Designing a minibinder against a Nonlabens thiol:disulfide interchange protein

A tryptophan in a loop, just ahead of a pair of cysteines, was the landmark of this site. The target was a thiol:disulfide interchange protein from Nonlabens, or possibly one domain of it, and the binder was a 64-residue miniprotein that faced it with two helices. All structures and shifts in binding described here were computer predictions, and none was measured.

Target sequence: MKKLIFLAAILCFAFAKAQTELPQLSLKNIKGKKINIQDLSKDKPVVLSFWATWCTPCMRELDAIKEHYADKQEQFGFEVVAIATDDARTKQRVKTESMGRNWPYEILLDTKNEIIRSLGNPQIPLTLIVKNNKIVYRHSSFTPGAELELFEEFKKHLN

Starting binder sequence: SDEEQLELMLERQEAMKKQLKDYIKKLKESPPGSESAKWYRENVEHARKHIIINEIDIILAINN

This is the structural model for those sequences.
């Protein structure tokens, strides 16, 4: 009985330690600079927010986060990298849309949807908190007010 | 490639249809006249629009 409980605890711990890692890849930002995804969360957690120019609820989430962004960055280093999933049909709208909304975020182009497809092609809006290239929090969808819960969730991973 | 682009569009169509079904369910569960009902109604309308746009683009790509 104790050995079986101990083995079950090891298996549960192993599953918790086998958190999904993001793929090793580089994406261009809207200025054309290559950014290595694995480097984004090397020293601290980062929020990855998956959006598209055709995704109204995605953009409303990023607008809602913007209203608090400077304060949360100052208070506890809150940081968002917005990953655009626009394909070849709409990728050229990403820069214009983000600039028109005065978003303060680093914005990366994942035109082939490599990251989100590697995660089983979930629906957007998709919000991840990533630390050392491992996903420590995952949430799909947005309803107004949920950004407040995201700030609290981010603080849990600061240690 | 054109084949990779078509595959991506088909995958997006399936994901958007699933999302529409979820929004319709959430709308039905929302109290009438609530802010939640307004939110899900807007998302139902948005999802339907983009499903139609994406379907047209798929048909055009197949018939090219």
């Amino acid at each position: 009985m104790k050995k079986l409980i101990f083995l079950a605890a090891i298996l549960c711990f192993a599953f918790a330690k086998a958190q999904t890692e993001l793929p090793q890849l580089s994406l261009k930002n809207i200025k054309g600079k290559k950014i290595n995804i694995q480097d984004l969360s090397k020293d601290k957690p980062v929020v990855l927010s998956f959006w598209a120019t055709w995704c109204t609820p995605c953009m409303r989430e990023l607008d809602a986060i913007k209203e608090h962004y400077a304060d949360k960055q100052e208070q506890f280093g809150f940081e968002v990298v917005a990953i655009a999933t626009d394909d070849a049909r709409t990728k050229q709208r990403v820069k214009t849309e983000s600039m028109g909304r005065n978003w303060p975020y680093e914005i990366l182009l994942d035109t082939k949807n490599e990251i989100i497809r590697s995660l089983g092609n979930p629906q957007i809006p998709l919000t991840l908190i990533v630390k050392n290239n491992k996903i420590v929090y995952r949430h799909s969808s947005f309803t107004p007010g949920a950004e407040l819960e995201l700030f609290e969730e981010f603080k849990k991973h600061l240690n | 490639s054109d084949e990779e682009q078509l595959e991506l569009m088909l995958e997006r169509q399936e994901a958007m249809k699933k999302q529409l079904k979820d929004y319709i369910k959430k709308l039905k569960e929302s109290p009438p006249g609530s802010e939640s009902a307004k939110w899900y109604r807007e998302n139902v309308e948005h999802a339907r629009k983009h499903i139609i746009i994406n379907e047209i683009d798929i048909i055009l790509a197949i018939n090219n």

That tryptophan was the target's Trp54. The binder's first helix ran past it and past target residues Asp87, Arg89, Arg117 and Gln123. The second helix met the target at Trp54 through Pro57, at Arg60 and Arg89, and along the loop from Phe142 to Pro144. Each trial made two changes to the binder, starting from the running best.

Trial 1 changed Gln5 to Glu and Asn43 to Leu, and computed binding went down. In the first helix, Gln5 had rested against the target's Asp87 and hydrogen-bonded to it. Glutamate put a negative charge beside that aspartate, a plausible source of repulsion. In the second helix, Leu43 kept the asparagine's contact with target Pro57, while binder His50 lost a hydrogen bond to the Trp54 backbone. The starting design remained the running best.

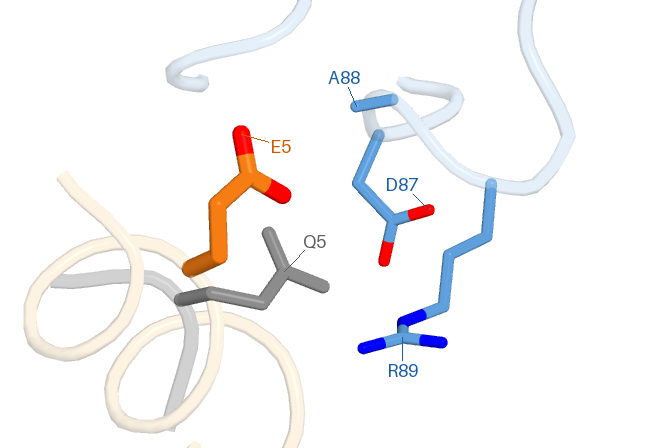
Binder Gln5 to Glu near target Asp87, Ala88 and Arg89, with the old side chain gray, the new one orange and target residues blue. Only one of the repeated predictions is pictured each time, with dashes for its possible hydrogen bonds; the description keeps to bonds found in a majority of the models.

Trial 2 paired Glu11 to Lys with Ala15 to Lys, both in the first helix, and scored far below the start. Glu11 had formed a salt bridge with the target's Arg117, which a positive lysine could not replace. Lys15 only grazed target Gln123 and Ile124. The binder shifted on the target, and its Gln5 came away from Asp87. Charge reversal was the likelier cause, though it was not tested alone.

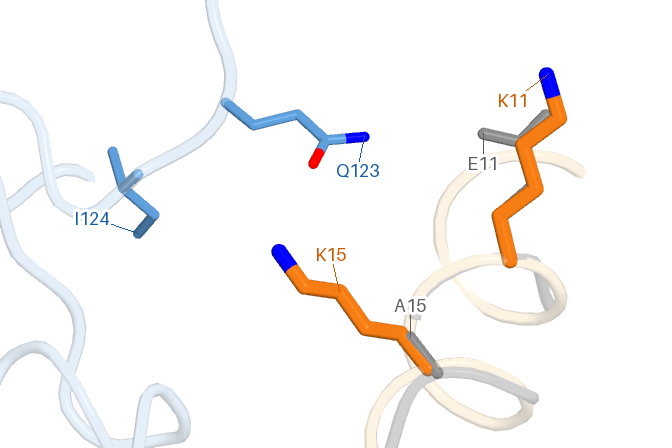
Binder Ala15 to Lys and Glu11 to Lys with target Gln123 and Ile124, the old binder overlaid on the new pose.

In trial 3, Gln19 to His and His46 to Val sent computed binding sharply down. Gln19, in the first helix, had lain against target Gln123 and hydrogen-bonded to the backbone of Ile124. His46, in the second, had hydrogen-bonded to target Thr56 and to the backbone at Trp54 and Thr56. Valine has no polar group for such bonds, but the variant could not be placed reliably, so its contacts were unknown.

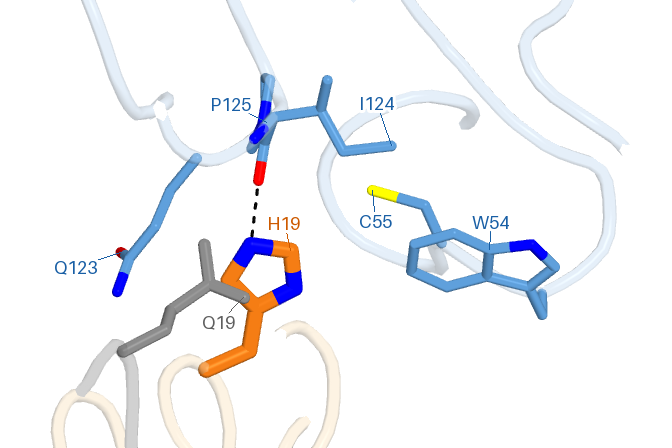
Binder Gln19 to His with target Trp54, Cys55, Gln123, Ile124 and Pro125.

Trial 4 changed Gln5 to Leu and Leu60 to Lys, and computed binding went up. Leucine gave up the hydrogen bond to target Asp87 but still leaned on that residue, suggesting that uncharged packing was enough there. Binder position 60, in the second helix, had no lasting contact with the target before or after. Either change could have contributed, and both entered the running best.

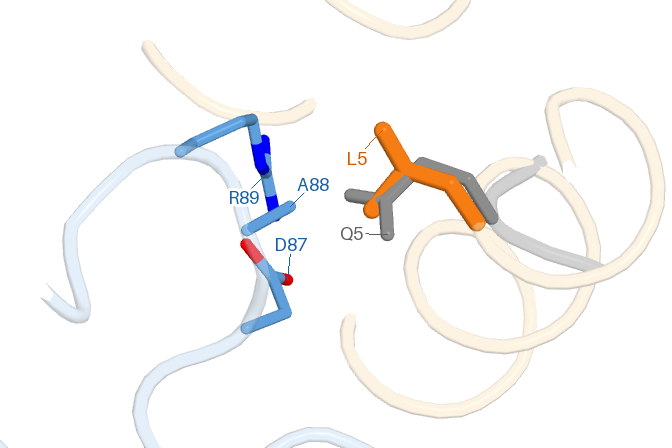
Binder Gln5 to Leu beside target Asp87, Ala88 and Arg89.

Trial 5, Lys18 to Arg with Trp39 to Glu, scored far below this new running best. Trp39, in the second helix, had spread its rings across target Pro57, Arg60, Phe142, Thr143 and Pro144 and hydrogen-bonded to the Phe142 backbone. Glutamate touched only Arg60, and opposite charge was apparently a poor substitute for that broad cover. Arg18, in the first helix, merely brushed target Asn121 and Gln123.

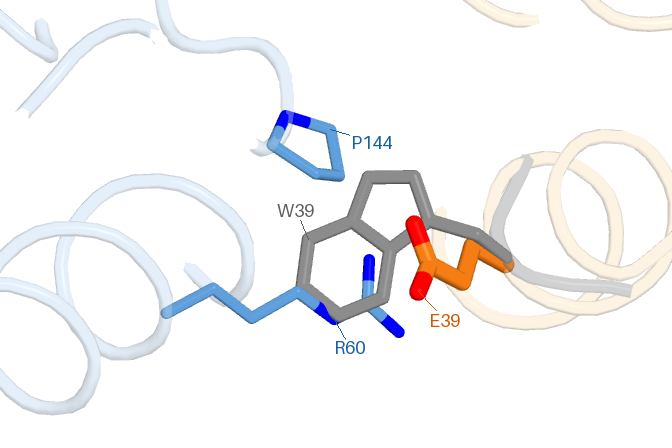
Binder Trp39 to Glu with target Arg60 and Pro144, the old binder overlaid on the new pose.

Trial 6 combined Trp39 to Phe with Asn43 to Leu, and computed binding fell steeply. Phenylalanine kept much of the packing but no longer reached target Pro57, and it lacked the ring NH to bond with the Phe142 backbone. Leu43 lay against target Thr56 and Pro57, while neighboring binder His46 lost its backbone hydrogen bonds. An aromatic ring at 39 seemed insufficient by itself, although Leu43 may have shared the blame.

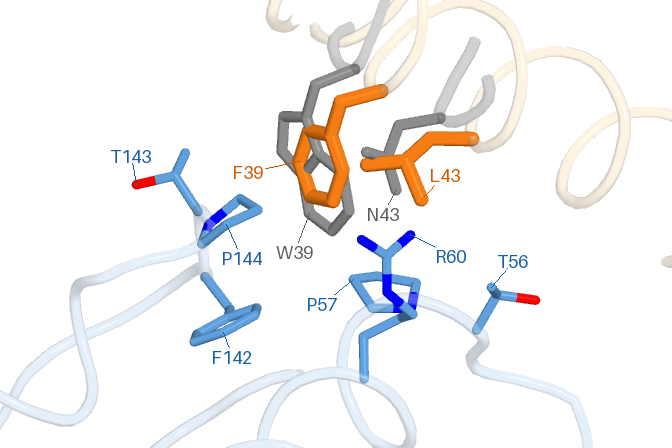
Binder Trp39 to Phe and Asn43 to Leu among target Thr56, Pro57, Arg60, Phe142, Thr143 and Pro144.

With Glu4 to Phe and His46 to Phe, trial 7 scored far below the running best. Glu4, early in the first helix, had only skimmed the target's Lys112. Phenylalanine at 46 removed the polar atoms that had bonded to target Trp54 and Thr56. No dependable binding position emerged to show which new ring was at fault.

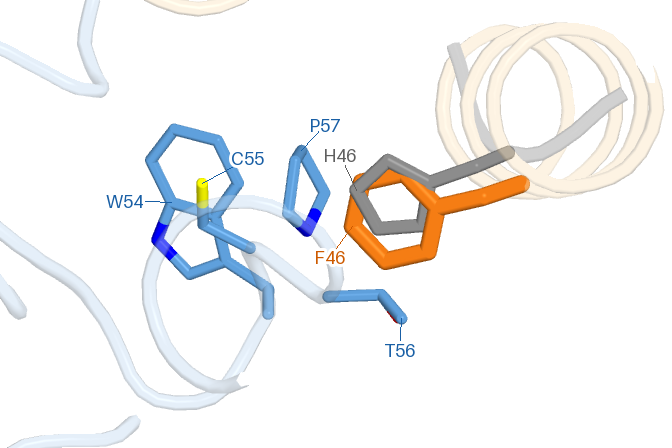
Binder His46 to Phe beside target Trp54, Cys55, Thr56 and Pro57.

Trial 8 changed Leu5 to Tyr and Trp39 to Glu, and computed binding dropped a long way. It put a bulkier residue where leucine had met target Asp87 and again removed the tryptophan from the Phe142 loop. The complex was too uncertain to interpret. Since Glu39 had already accompanied a large loss, little could be learned about Tyr5.

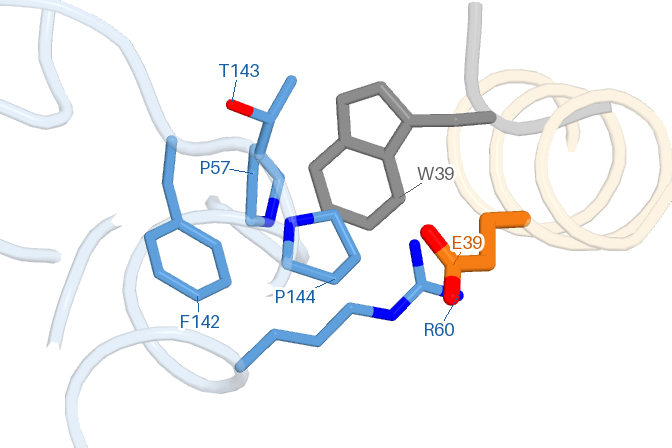
Binder Trp39 to Glu with target Pro57, Arg60, Phe142, Thr143 and Pro144.

Glu7 to Ser and Leu8 to Phe, in trial 9, also scored far below the running best. These first-helix neighbors had shared the target's Arg117: Glu7 formed a salt bridge with it, while Leu8 nestled against it, Lys112 and Asn113. Serine removed the charge and phenylalanine added rigid bulk. Either might have disturbed that patch, but the binder's placement was unresolved.

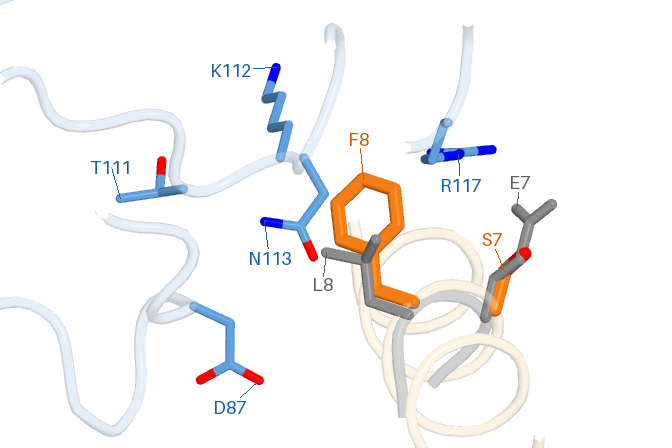
Binder Leu8 to Phe and Glu7 to Ser near target Asp87, Thr111, Lys112, Asn113 and Arg117.

Trial 10 tried Leu8 to Met with Asp57 to Lys, and computed binding went far down. Methionine kept position 8 hydrophobic. The more drastic change was late in the second helix, where Asp57 had made a salt bridge with target Arg89 and lysine would bring a like charge. That explanation remained an inference, as the modelled arrangement could not be trusted.

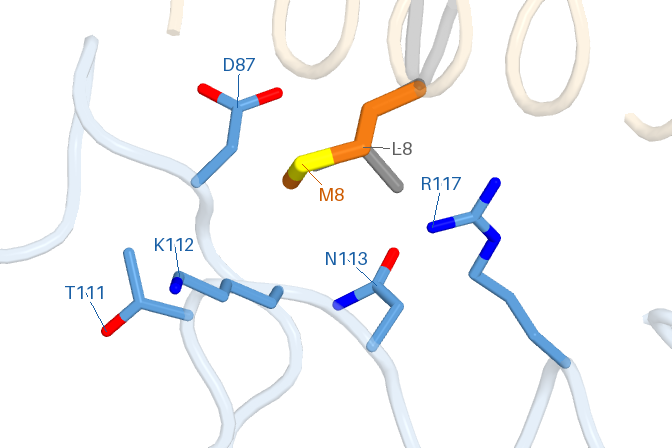
Binder Leu8 to Met with target Asp87, Thr111, Lys112, Asn113 and Arg117, the variant overlaid on the earlier design's pose.

Trial 11 changed Lys18 to Arg and His46 to Asp, and scored about level with the running best. Arg18 gained a hydrogen bond to the backbone of target Asn121. Asp46 kept a hydrogen bond to target Thr56 but lost the histidine's packing and backbone bonds. A gain may have offset a loss, or both changes may have mattered little. Neither was kept.

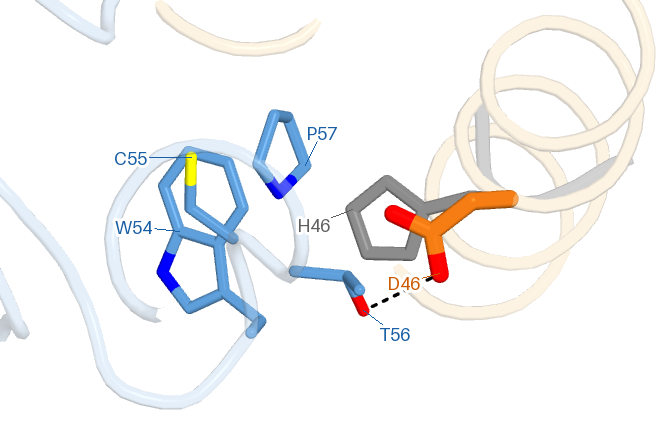
Binder His46 to Asp beside target Trp54, Cys55, Thr56 and Pro57.

In trial 12, Lys18 to Met and Asp57 to Lys brought a large fall in computed binding, and no credible complex was found. Lys18 had hardly reached target Gln123, whereas Asp57 had paired with Arg89. Lys57 had now accompanied large losses alongside different partners, strengthening the case that this position needed its negative charge.

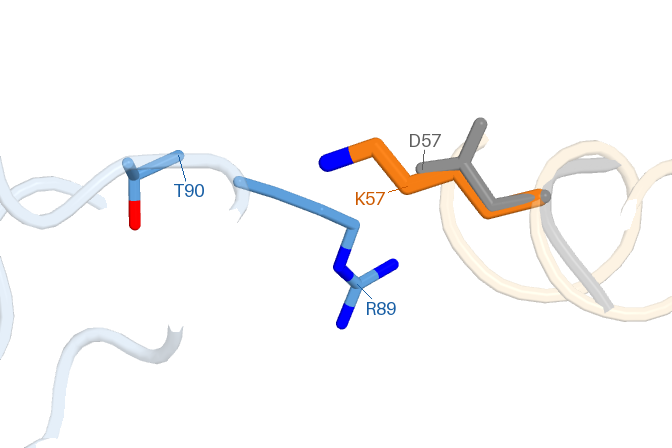
Binder Asp57 to Lys near target Arg89 and Thr90, the variant overlaid on the earlier design's pose.

Trial 13, Lys18 to Arg with Asp22 to Gln, scored below the running best. Arg18 again bonded to the backbone of target Asn121, and Gln22, a turn further along the first helix, kept the aspartate's hydrogen bond to target Gln123. The contacts did not explain the decline.

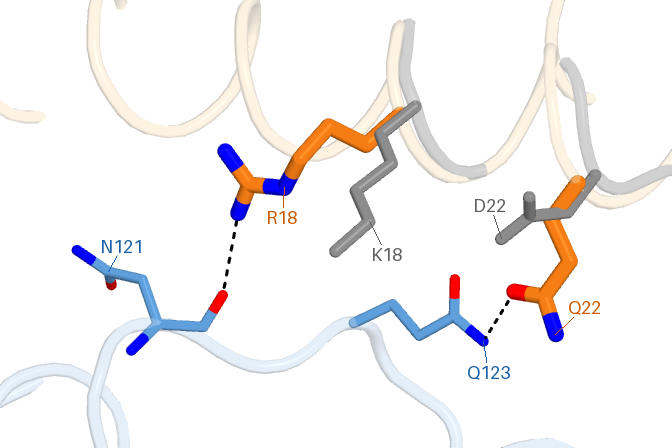
Binder Asp22 to Gln and Lys18 to Arg with target Asn121 and Gln123.

Trial 14 changed Glu45 to Arg and Ile52 to Ala, and computed binding rose. Neither of these second-helix positions held a consistent contact with the target, before or after. An effect on the binder's own fold or charge was possible, but the interface offered no explanation. Both changes joined the running best.

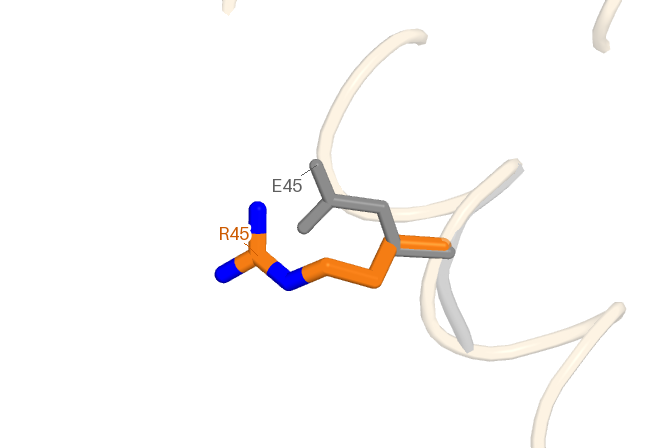
Binder Glu45 to Arg, with no target residue close enough to be drawn.

Trial 15 made Met9 to Lys and Arg12 to Lys in the first helix, and scored far below the updated running best. Met9 had lain against target Arg89, so lysine risked repulsion. Arg12 had packed against target Trp54, hydrogen-bonded to the Thr85 backbone and formed a salt bridge with Asp87. Lysine kept the charge but lacked arginine's flat, multiply bonding tip. The variant's position was too doubtful to confirm either explanation.

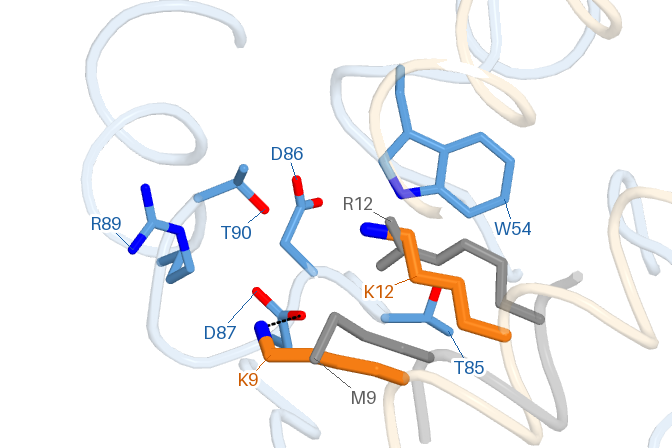
Binder Arg12 to Lys and Met9 to Lys among target Trp54, Thr85, Asp86, Asp87, Arg89 and Thr90.

In trial 16, Glu4 to Val and His46 to Tyr scored above the running best. Val4 had no stable contact with the target. Tyr46 traded the histidine's hydrogen bonds for packing along target Trp54, Cys55, Thr56 and Pro57, and binder Leu5 gained contact with Arg89. Broader cover may have helped, but the similar phenylalanine had fared badly in trial 7, so the hydroxyl or the accompanying change at position 4 could have mattered. Both changes were carried forward.

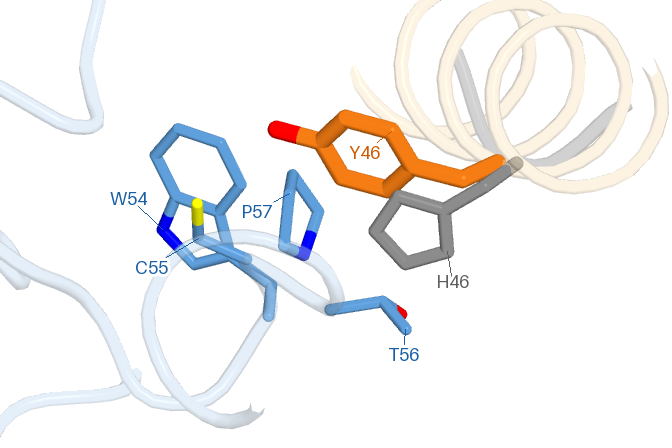
Binder His46 to Tyr beside target Trp54, Cys55, Thr56 and Pro57.

Trial 17 changed Arg12 to Glu and Asn43 to Asp, and computed binding went down heavily. Glu12 bonded to target Trp54 and paired with Arg89, but lost the Thr85 bond and now faced Asp87 with a like charge. Asp43 exchanged its packing on target Pro57 for a hydrogen bond to Thr56 and a salt bridge with Arg60. Meanwhile binder Trp39 lost hold of Pro57 and Phe142. The new salt bridges apparently did not repay those losses.

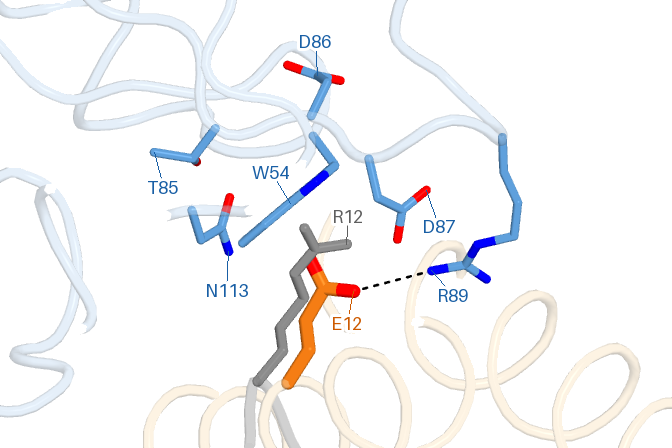
Binder Arg12 to Glu with target Trp54, Thr85, Asp86, Asp87, Arg89 and Asn113.

Gln19 to Asn and Glu35 to Lys lowered computed binding in trial 18. The shorter Asn19 preserved the contacts with target Gln123 and the Ile124 backbone, and binder Lys18 and Asp22 gained contacts with Gln123. Position 35, in the second helix, never settled against the target. Nothing in these contacts accounted for the drop.

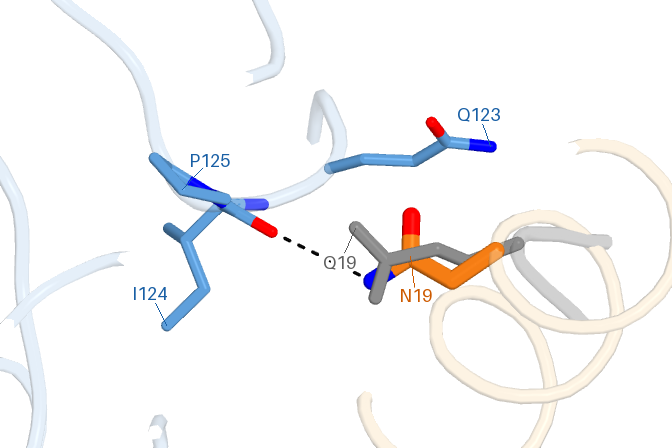
Binder Gln19 to Asn beside target Gln123, Ile124 and Pro125.

Trial 19 paired Val4 to Glu with Asn43 to Asp and scored below the running best. Glu4 once more just reached target Lys112. Asp43 again bonded to target Thr56 and Arg60, and binder Trp39 again lost Pro57 and Phe142. The repetition suggested that Asp43 unsettled the tryptophan, and the milder loss hinted that Glu12 had added a cost of its own in trial 17.

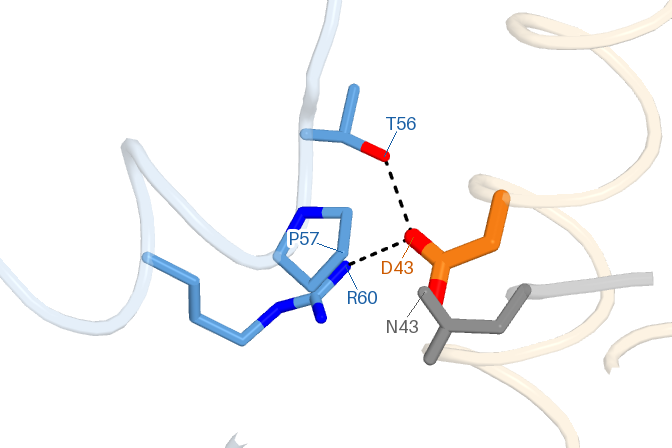
Binder Asn43 to Asp with target Thr56, Pro57 and Arg60.

The best design overall was that of trial 16, which scored far above the start and had a confidently predicted interface. It carried Glu4 to Val, Gln5 to Leu, Glu45 to Arg, His46 to Tyr, Ile52 to Ala and Leu60 to Lys.

Final binder sequence: SDEVLLELMLERQEAMKKQLKDYIKKLKESPPGSESAKWYRENVRYARKHIAINEIDIIKAINN

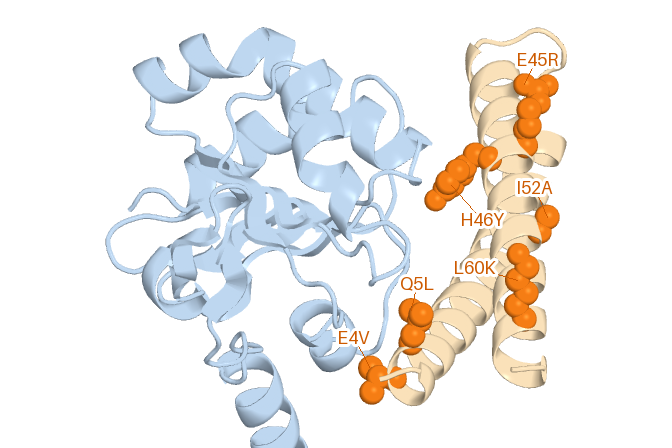
The final complex, with the target pale blue, the binder pale orange and the side chains that differ from the start as orange spheres.

Although no change was tested alone, the predictions favored a consistent set of features. On the binder's second helix, they favored tryptophan at 39 across target Pro57, Arg60 and the Phe142 loop, asparagine at 43, tyrosine at 46 along target Trp54 to Pro57, and aspartate at 57 facing Arg89. On the first helix, they favored glutamates at 7 and 11 for target Arg117, hydrophobic side chains at 5, 8 and 9, arginine at 12 between target Trp54 and Asp87, and glutamine at 19 by the Ile124 backbone. They disfavored negative charge beside target Asp87, lysine facing Arg89 or Arg117, smaller residues at binder position 39, and new bonds at 43 that came at the expense of the binder's tryptophan.